Point mutations in a minibinder modelled against a shikimate dehydrogenase domain

The target is the shikimate dehydrogenase substrate binding N-terminal domain-containing protein from a Dehalococcoidia bacterium.

Target sequence: MNSNIGVMGHPIGHTKSPVFQQAGLDALNIEETFEAWDVTPEALADKVATFRSDGFLAACVTLPHKQEVIPMVDELSDAAQQIGAVNWIFNKKANLSGITPMELVLYGFKRKSWV

Starting minibinder sequence: SYMDKYEEILEMMEEYPDEIKEEMERLGFSKEEVEEFFDIIKGDPEDLPLDEEELEDLKEMLRKLIRRARRRRQ

The two are predicted to dock like this:
């Protein structure tokens, strides 16, 4: 069972991202629980496939997966394509789109552009 | 730390503002979006919509952009 929003990396054990991101979700009255997922490189493709599930929202991508997820998503922002790294994947009707932190600063869900 | 990474980003934006802005426009951001990005980053770090991992990613991305711009100007 997956939460609908989280962070994945390897190792993930001491990330502070769930605390930070949960505070943001709570401030926006989004009733989701932000999880941390420890995903090995061997399990990455299977994990990303689950992101197309109905109701899944988004995943933050940390080391070491930022480059290897690129062929696993359906679209890349122009910035993500040119830089060659993905920091967030969002799900729009089973279509996975990868973006960079610049887009997150300008348009991220904490700025209401996603809701 | 979060603040260490933030200060590094500020230093890059202060030292290479034109390089970063030029490269952001090449990535497809409008001039208005570039100025908004600078305003947001230079504002209160407590208002940034980035956790520490995302801030590290932004820092590394800005380093790449500066390097690309400097190579182009050689």
């Amino acid at each position: 069972m997956n939460s609908n929003i989280g962070v994945m990396g390897h190792p993930i054990g001491h990330t502070k991202s769930p605390v930070f991101q949960q505070a943001g979700l709570d401030a926006l009255n989004i009733e989701e629980t932000f999880e941390a997922w420890d995903v090995t490189p061997e399990a990455l493709a299977d994990k990303v496939a689950t992101f197309r599930s109905d109701g899944f929202l988004a995943a933050c991508v940390t080391l070491p997966h930022k480059q290897e997820v690129i062929p696993m998503v359906d679209e890349l922002s122009d910035a993500a394509q040119q830089i060659g790294a993905v920091n967030w994947i969002f799900n729009k009707k089973a279509n996975l789109s990868g973006i960079t932190p610049m887009e997150l600063v300008l348009y991220g869900f904490k700025r209401k552009s996603w809701v | 730390s979060y603040m260490d990474k933030y200060e590094e980003i500020l230093e890059m934006m202060e030292e290479y503002p034109d390089e970063i802005k030029e490269e952001m426009e090449r990535l497809g951001f409008s001039k208005e979006e570039v100025e908004e990005f600078f305003d947001i980053i230079k504002g209160d770090p407590e208002d940034l919509p980035l956790d520490e991992e995302e801030l590290e990613d932004l820092k590394e991305m800005l380093r790449k952009l500066i390097r690309r711009a400097r190579r182009r100007r050689q």

All structures and effects described here come from comparing computed models of the complex, and none has been measured.

The first candidate mutates binder methionine 61 to lysine and underperforms the starting design in silico. Met61, in the fourth helix, lies against Ile83, Thr100 and Met102 of the target, whereas the lysine variant cannot be placed with confidence. A positive charge may be unwelcome beside this largely nonpolar patch. The starting sequence remains the working design, the one to which new mutations are applied.

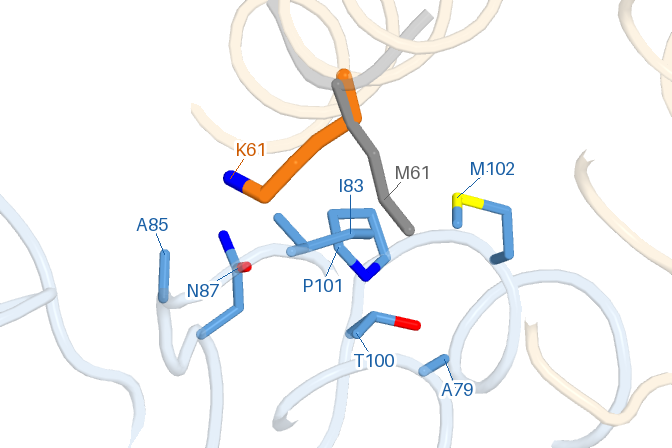
Methionine 61 to lysine near target Ile83, Thr100 and Met102, with the old side chain in gray, the new one in orange and target residues in blue. Throughout, dashed lines are the polar contacts of just the one model drawn; the description keeps to bonds found in a majority of the models.

Mutating aspartate 57 to arginine, in the same helix, decreases predicted affinity. Asp57 forms a salt bridge with the target's Lys66 and a hydrogen bond with its Asn87. Arginine yields no reliable binding mode, plausibly because it removes the acid that pairs with Lys66 and brings like charges together.

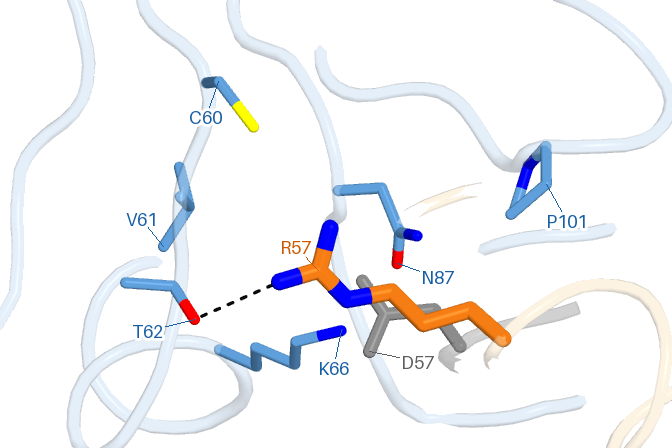
Aspartate 57 to arginine, with target Thr62, Lys66 and Asn87.

The next candidate changes methionine 13 to isoleucine and scores level with the working design. Neither side chain at this position in the first helix makes lasting contact with the target, which probably explains the indifference. The mutation is not retained.

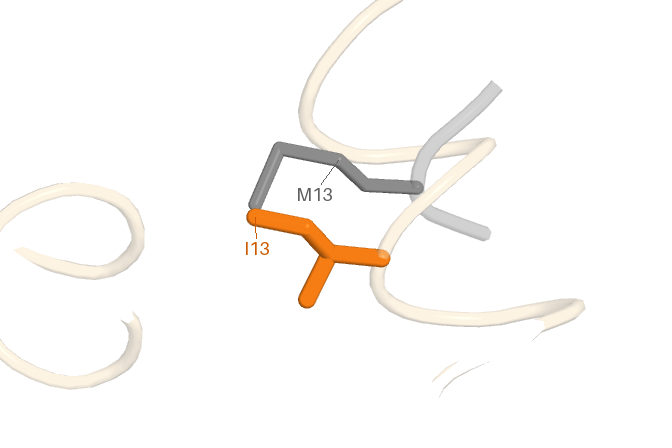
Methionine 13 to isoleucine, with no target residue close enough to be drawn.

Leucine 50 to phenylalanine leaves predicted affinity essentially unchanged. From the loop before the fourth helix, Leu50 rests on the target's Leu104 and Val105. The aromatic ring keeps these contacts and also reaches Pro101, so the site appears to have room for a larger hydrophobic group without rewarding it. Leucine stays.

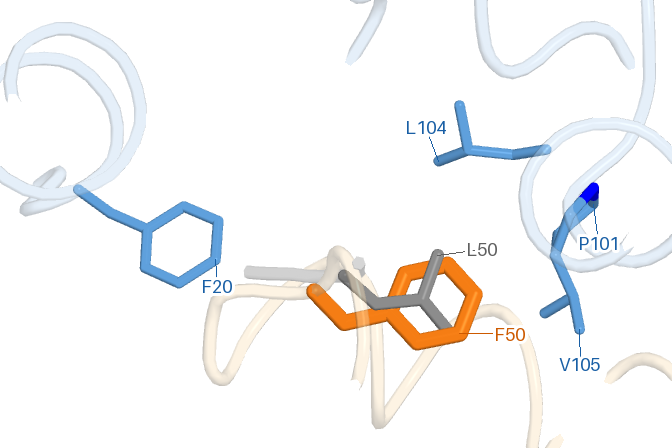
Leucine 50 to phenylalanine, with target Phe20, Pro101, Leu104 and Val105.

Phenylalanine 29 to isoleucine, combined with aspartate 57 to proline, gives a predicted loss. Phe29, in the loop after the second helix, covers Ala79, Met102, Glu103 and Leu106 of the target, and a smaller side chain may fill that space less well. Proline gives up the salt bridge to target Lys66 and tends to disrupt helices. The variant has no dependable placement, and either mutation could be responsible.

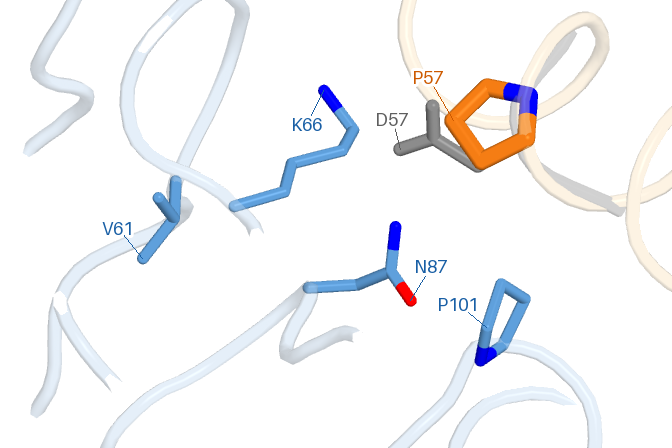
Aspartate 57 to proline, laid onto the earlier design's pose, with target Lys66 and Asn87.

A candidate carrying phenylalanine 37 to glutamine and glutamate 53 to lysine scores far below the working design. Phe37, in the third helix, packs against the target's Met102 and Val105, while Glu53, in the fourth, touches its Thr62. The modelled arrangement of the two chains becomes uncertain. Losing an aromatic ring from a hydrophobic contact is a likely cause, but the charge reversal may also contribute.

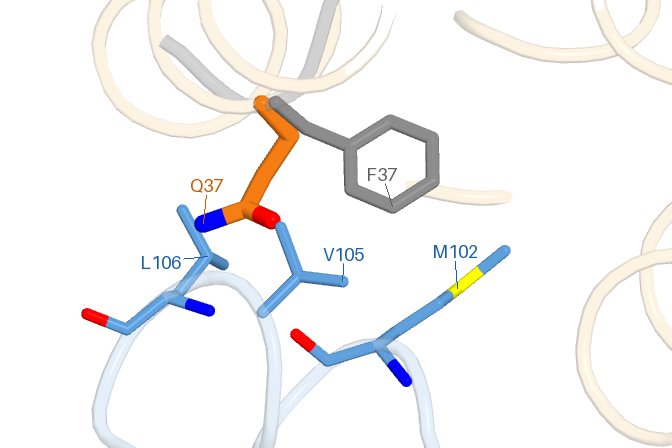
Phenylalanine 37 to glutamine, laid onto the earlier design's pose, with target Met102, Val105 and Leu106.

Leucine 27 to serine is about neutral in silico. Leu27, in the second helix, sits against the target's Ala79 and Gln82. Serine contacts Ala79 and Ile83 and forms a backbone-to-backbone hydrogen bond with Ala79, while binder Arg68 gains a hydrogen bond to the backbone of Gln82. These polar contacts may offset the lost bulk, and the working design is unchanged.

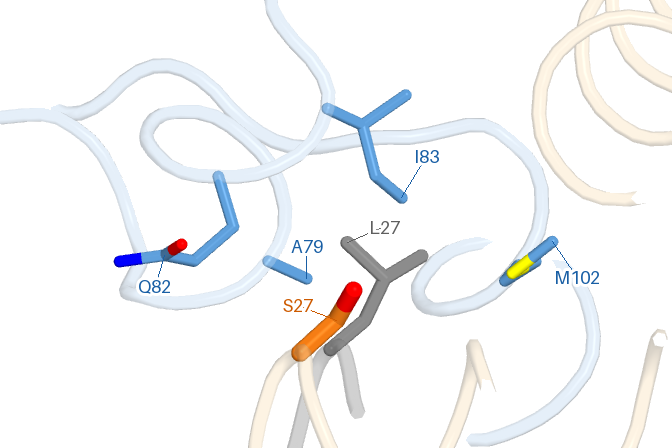
Leucine 27 to serine, with target Ala79, Gln82, Ile83 and Met102.

Methionine 61 to aspartate is predicted to stabilize the complex. Of the target residues that methionine touches, aspartate keeps Ile83 and gives up Thr100 and Met102, and binder Leu27 now reaches Met102. Since lysine fared poorly here, the site may prefer a short or acidic side chain, although no new salt bridge appears and the contacts do not fully explain the gain. This candidate becomes the working design.

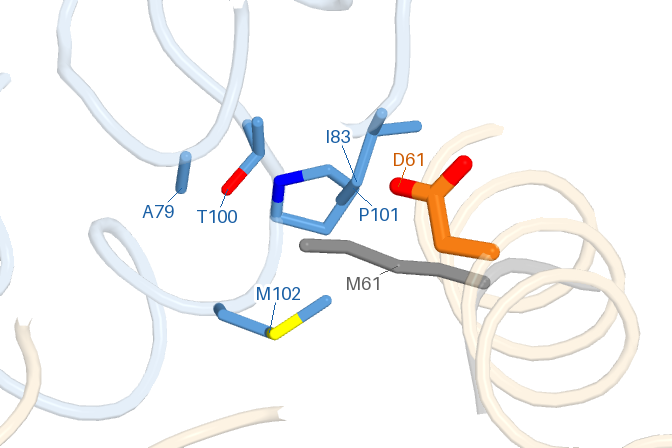
Methionine 61 to aspartate, with target Ile83, Thr100 and Met102.

Together, leucine 27 to methionine and proline 49 to glycine increase predicted affinity. Met27 lies on the same target residues as leucine does in the working design, namely Ala79, Gln82, Ile83 and Met102. Gly49, in the loop before the fourth helix, preserves proline's backbone hydrogen bond to target Lys110. A more pliable side chain or a freer loop might improve the fit, but the unchanged contacts cannot assign the credit. Both mutations are carried forward.

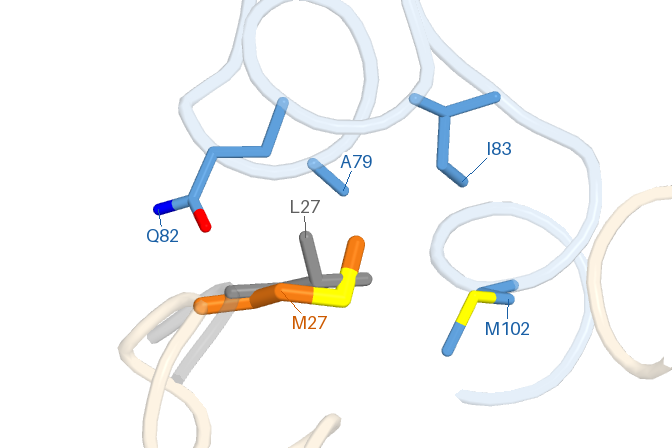
Leucine 27 to methionine, with target Ala79, Gln82, Ile83 and Met102.

Pairing phenylalanine 37 to tyrosine with glutamate 54 to tryptophan produces a large predicted loss. In the working design, Phe37 lies on the target's Met102, Val105 and Leu106. Glu54, in the fourth helix, hydrogen bonds to target Gln21 and Trp88, touches Leu104 and forms a salt bridge with Lys110. The variant settles into no trustworthy position. A bulky indole cannot reproduce the acid's polar network, and tyrosine adds a hydroxyl to a nonpolar contact, so both are suspect.

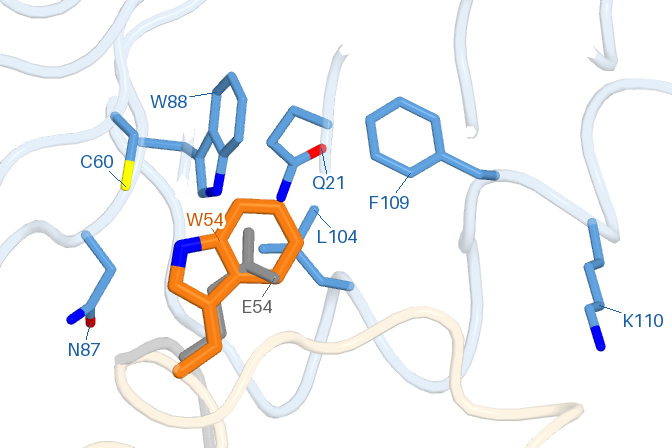
Glutamate 54 to tryptophan, with target Gln21, Trp88, Leu104 and Lys110.

With glutamate 36 to tyrosine, the binder scores below the working design. Either side chain reaches from the third helix to the target's Leu106, and the variant even gains a contact between binder Leu65 and target Ile83. The contacts offer no clear reason for the decline, though the lost negative charge may matter.

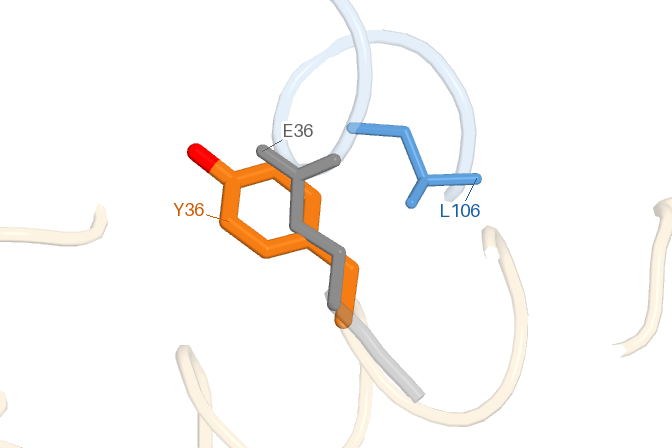
Glutamate 36 to tyrosine, with target Leu106.

Glutamate 33 to proline, made alongside leucine 65 to alanine, sharply decreases predicted affinity. Glu33, in the third helix, packs on the target's Leu106 and Tyr107 and hydrogen bonds to the latter, whereas proline retains only Leu106. In the fourth helix, Ala65 no longer reaches target Met102, which binder Leu58 now touches. Binder Glu53 also loses a hydrogen bond to target Ser17, and Glu54 leaves Leu104. The disturbance thus seems to spread across the interface, though neither mutation can be singled out.

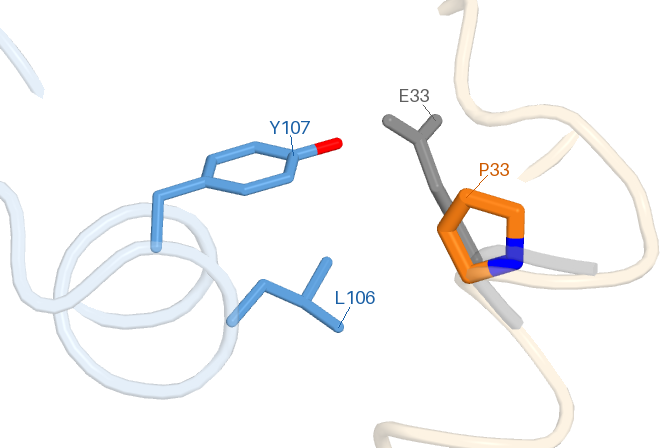
Glutamate 33 to proline, with target Leu106 and Tyr107.

Glycine 49 to threonine is predicted to destabilize the complex. The backbone hydrogen bond to target Lys110 survives, and binder Leu65 gains contact with target Ile83, so no lost interaction accounts for the result. A side chain that branches next to the backbone may suit this loop poorly. Glycine is kept.

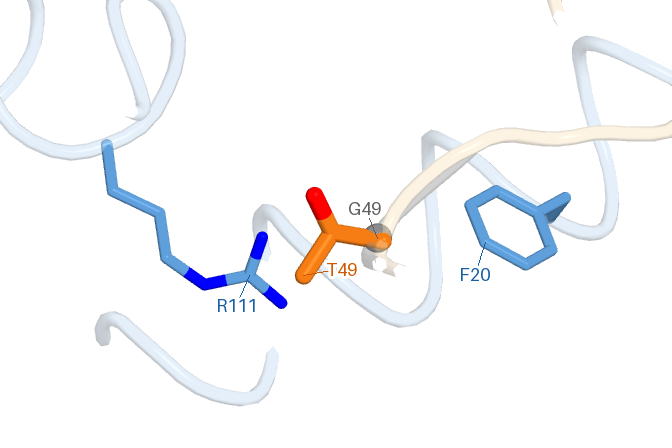
Glycine 49 to threonine, with target Phe20 and Arg111.

The candidate with glutamate 33 to phenylalanine underperforms by a wide margin in silico. The ring cannot replace glutamate's hydrogen bond to the target's Tyr107, and the model no longer locates the binder reliably. Proline lacked the same bond, which suggests that this position needs a polar partner for Tyr107 more than additional hydrophobic surface.

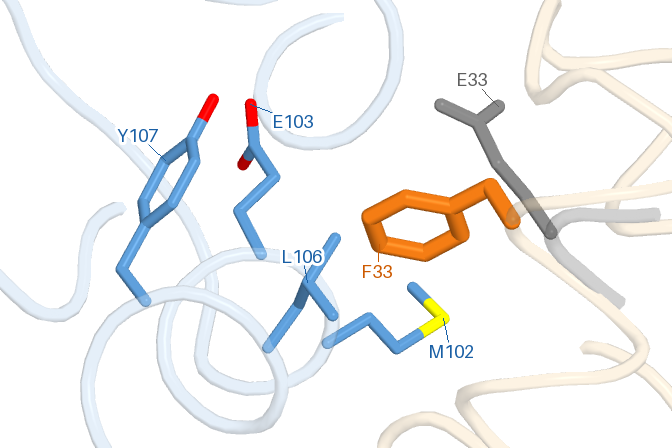
Glutamate 33 to phenylalanine, with target Leu106 and Tyr107.

Aspartate 51 to serine and aspartate 61 to isoleucine jointly score far below the working design. Asp51, in the loop before the fourth helix, hydrogen bonds to the target's Ser17 and Gln21 and touches Phe20, but serine keeps only Phe20. Ile61 extends its packing from target Ile83 to Pro101 and Met102. Elsewhere, binder Glu33 loses its packing on Tyr107, and hydrogen bonds disappear from binder Gly49 to Lys110 and from binder Glu53 to Ser17. The added hydrophobic contact apparently cannot compensate, although the effects of the two mutations are not separable.

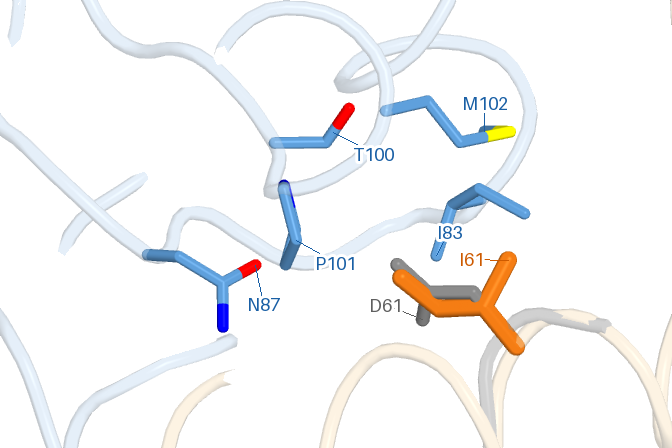
Aspartate 61 to isoleucine, with target Ile83, Pro101 and Met102.

Predicted affinity falls when arginine 26 is mutated to glutamine. Both residues hydrogen bond through the backbone from the second helix to the target's Gln82. Farther away, binder Leu65 gains target Ile83, while binder Glu53 loses its bond to Ser17 and Glu54 its contact with Leu104. The effect therefore looks indirect, with no local explanation.

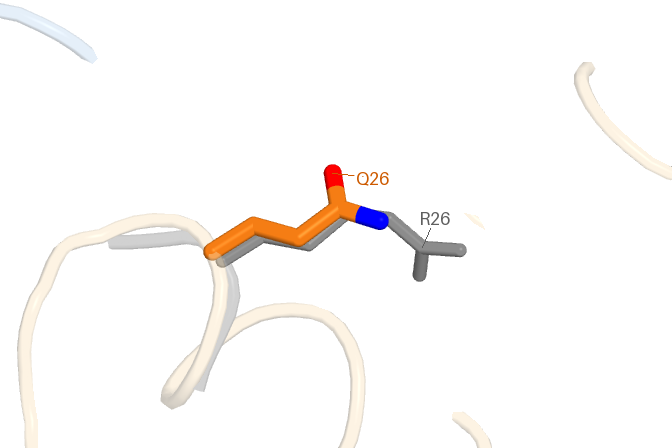
Arginine 26 to glutamine, with no target residue close enough to be drawn.

Phenylalanine 37 to histidine, with isoleucine 41 to glutamine, is predicted to destabilize the complex severely. Histidine keeps the target's Val105 but loses Met102 and Leu106, and Gln41 only grazes the Val105 on which isoleucine packs. Binder Leu62 picks up Met102, but binder Asp51 and Glu53 lose hydrogen bonds to Gln21 and Ser17, respectively, and Asp57 no longer packs on Lys66. Making this face of the third helix more polar probably loosens a central hydrophobic contact, with each mutation's share unknown.

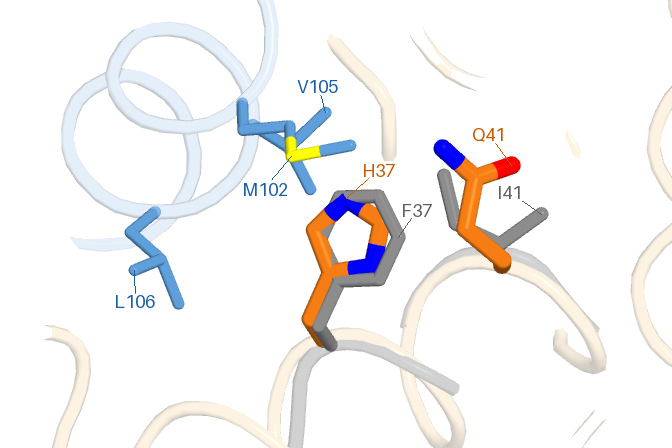
Phenylalanine 37 to histidine and isoleucine 41 to glutamine, with target Met102, Val105 and Leu106.

Glutamate 54 to aspartate outperforms the working design in silico. The shorter acid keeps the target's Trp88 and Leu104, gives up Gln21 and the salt bridge to Lys110, and forms a new hydrogen bond with Asn87. Binder Gly49 also loses its bond to Lys110, and Leu65 its contact with Met102. A gain despite these losses suggests that a carboxylate well placed between Asn87 and Trp88 is worth more than the reach to Lys110. The mutation joins the working design.

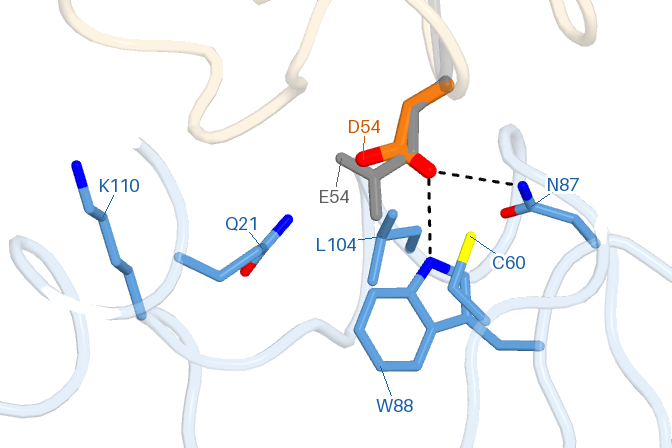
Glutamate 54 to aspartate, with target Gln21, Asn87, Trp88 and Lys110.

Glycine 49 to glutamine makes no appreciable difference to predicted affinity. Gly49 now only brushes the target's Phe20 and Lys110, whereas glutamine forms hydrogen bonds with Arg111, including through the backbone. Such bonds may gain little over bonds to water. The loop evidently tolerates some side chains, but the mutation is not adopted.

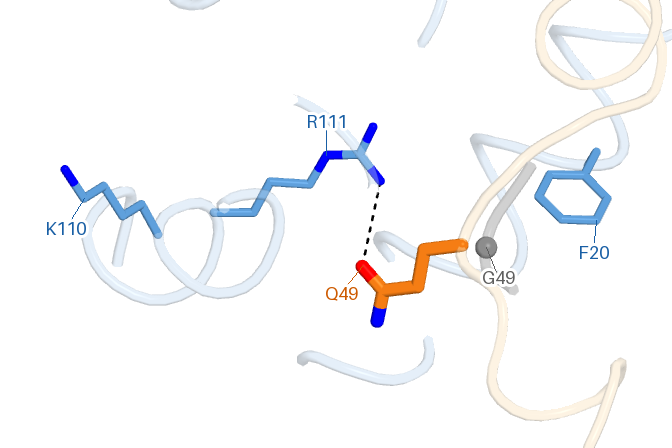
Glycine 49 to glutamine, with target Phe20, Lys110 and Arg111.

The best design overall combines leucine 27 to methionine, proline 49 to glycine, glutamate 54 to aspartate and methionine 61 to aspartate. It scores far above the starting design, and its interface is predicted with confidence.

Final sequence: SYMDKYEEILEMMEEYPDEIKEEMERMGFSKEEVEEFFDIIKGDPEDLGLDEEDLEDLKEDLRKLIRRARRRRQ

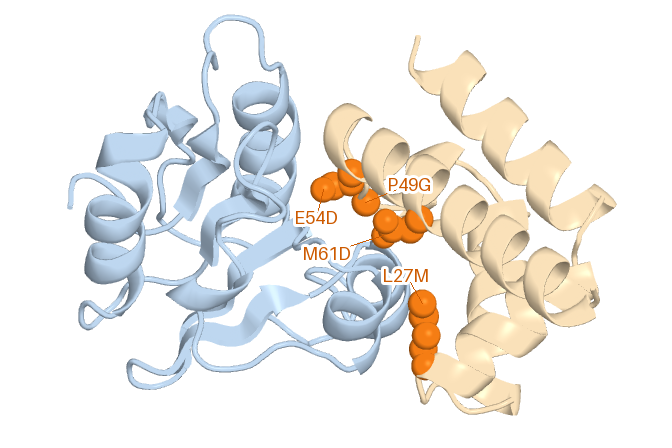
The whole final complex, with the target in pale blue, the binder in pale orange and side chains that differ from the start as orange spheres.

The predictions favor a binder that covers the target helix bearing Met102, Leu104, Val105 and Leu106 with hydrophobic side chains. Binder Met24, Met27, Phe29, Phe37, Ile40, Ile41 and Leu50 provide this cover, with Met27 and Phe29 also reaching target Ala79. Positions 27 and 50 tolerate some variation. Every candidate that replaces Phe37 scores far lower, although each carries a second mutation.

Around this core, the models favor acids in specific places: binder Glu33 at target Tyr107, Asp51 at Ser17 and Gln21, Asp54 at Asn87 and Trp88, and Asp57 at Lys66 and Asn87. Glu36, which pairs with target Arg111 in the final model, is preferred to tyrosine, and Asp61 beside Ile83 is preferred to methionine. Arginine is best kept at binder position 26, and glycine or glutamine suits position 49. The predictions argue against positive charge at positions 57 and 61, aromatic rings in place of the interface acids, threonine at 49 and, more tentatively, polar residues on the hydrophobic face of the third helix.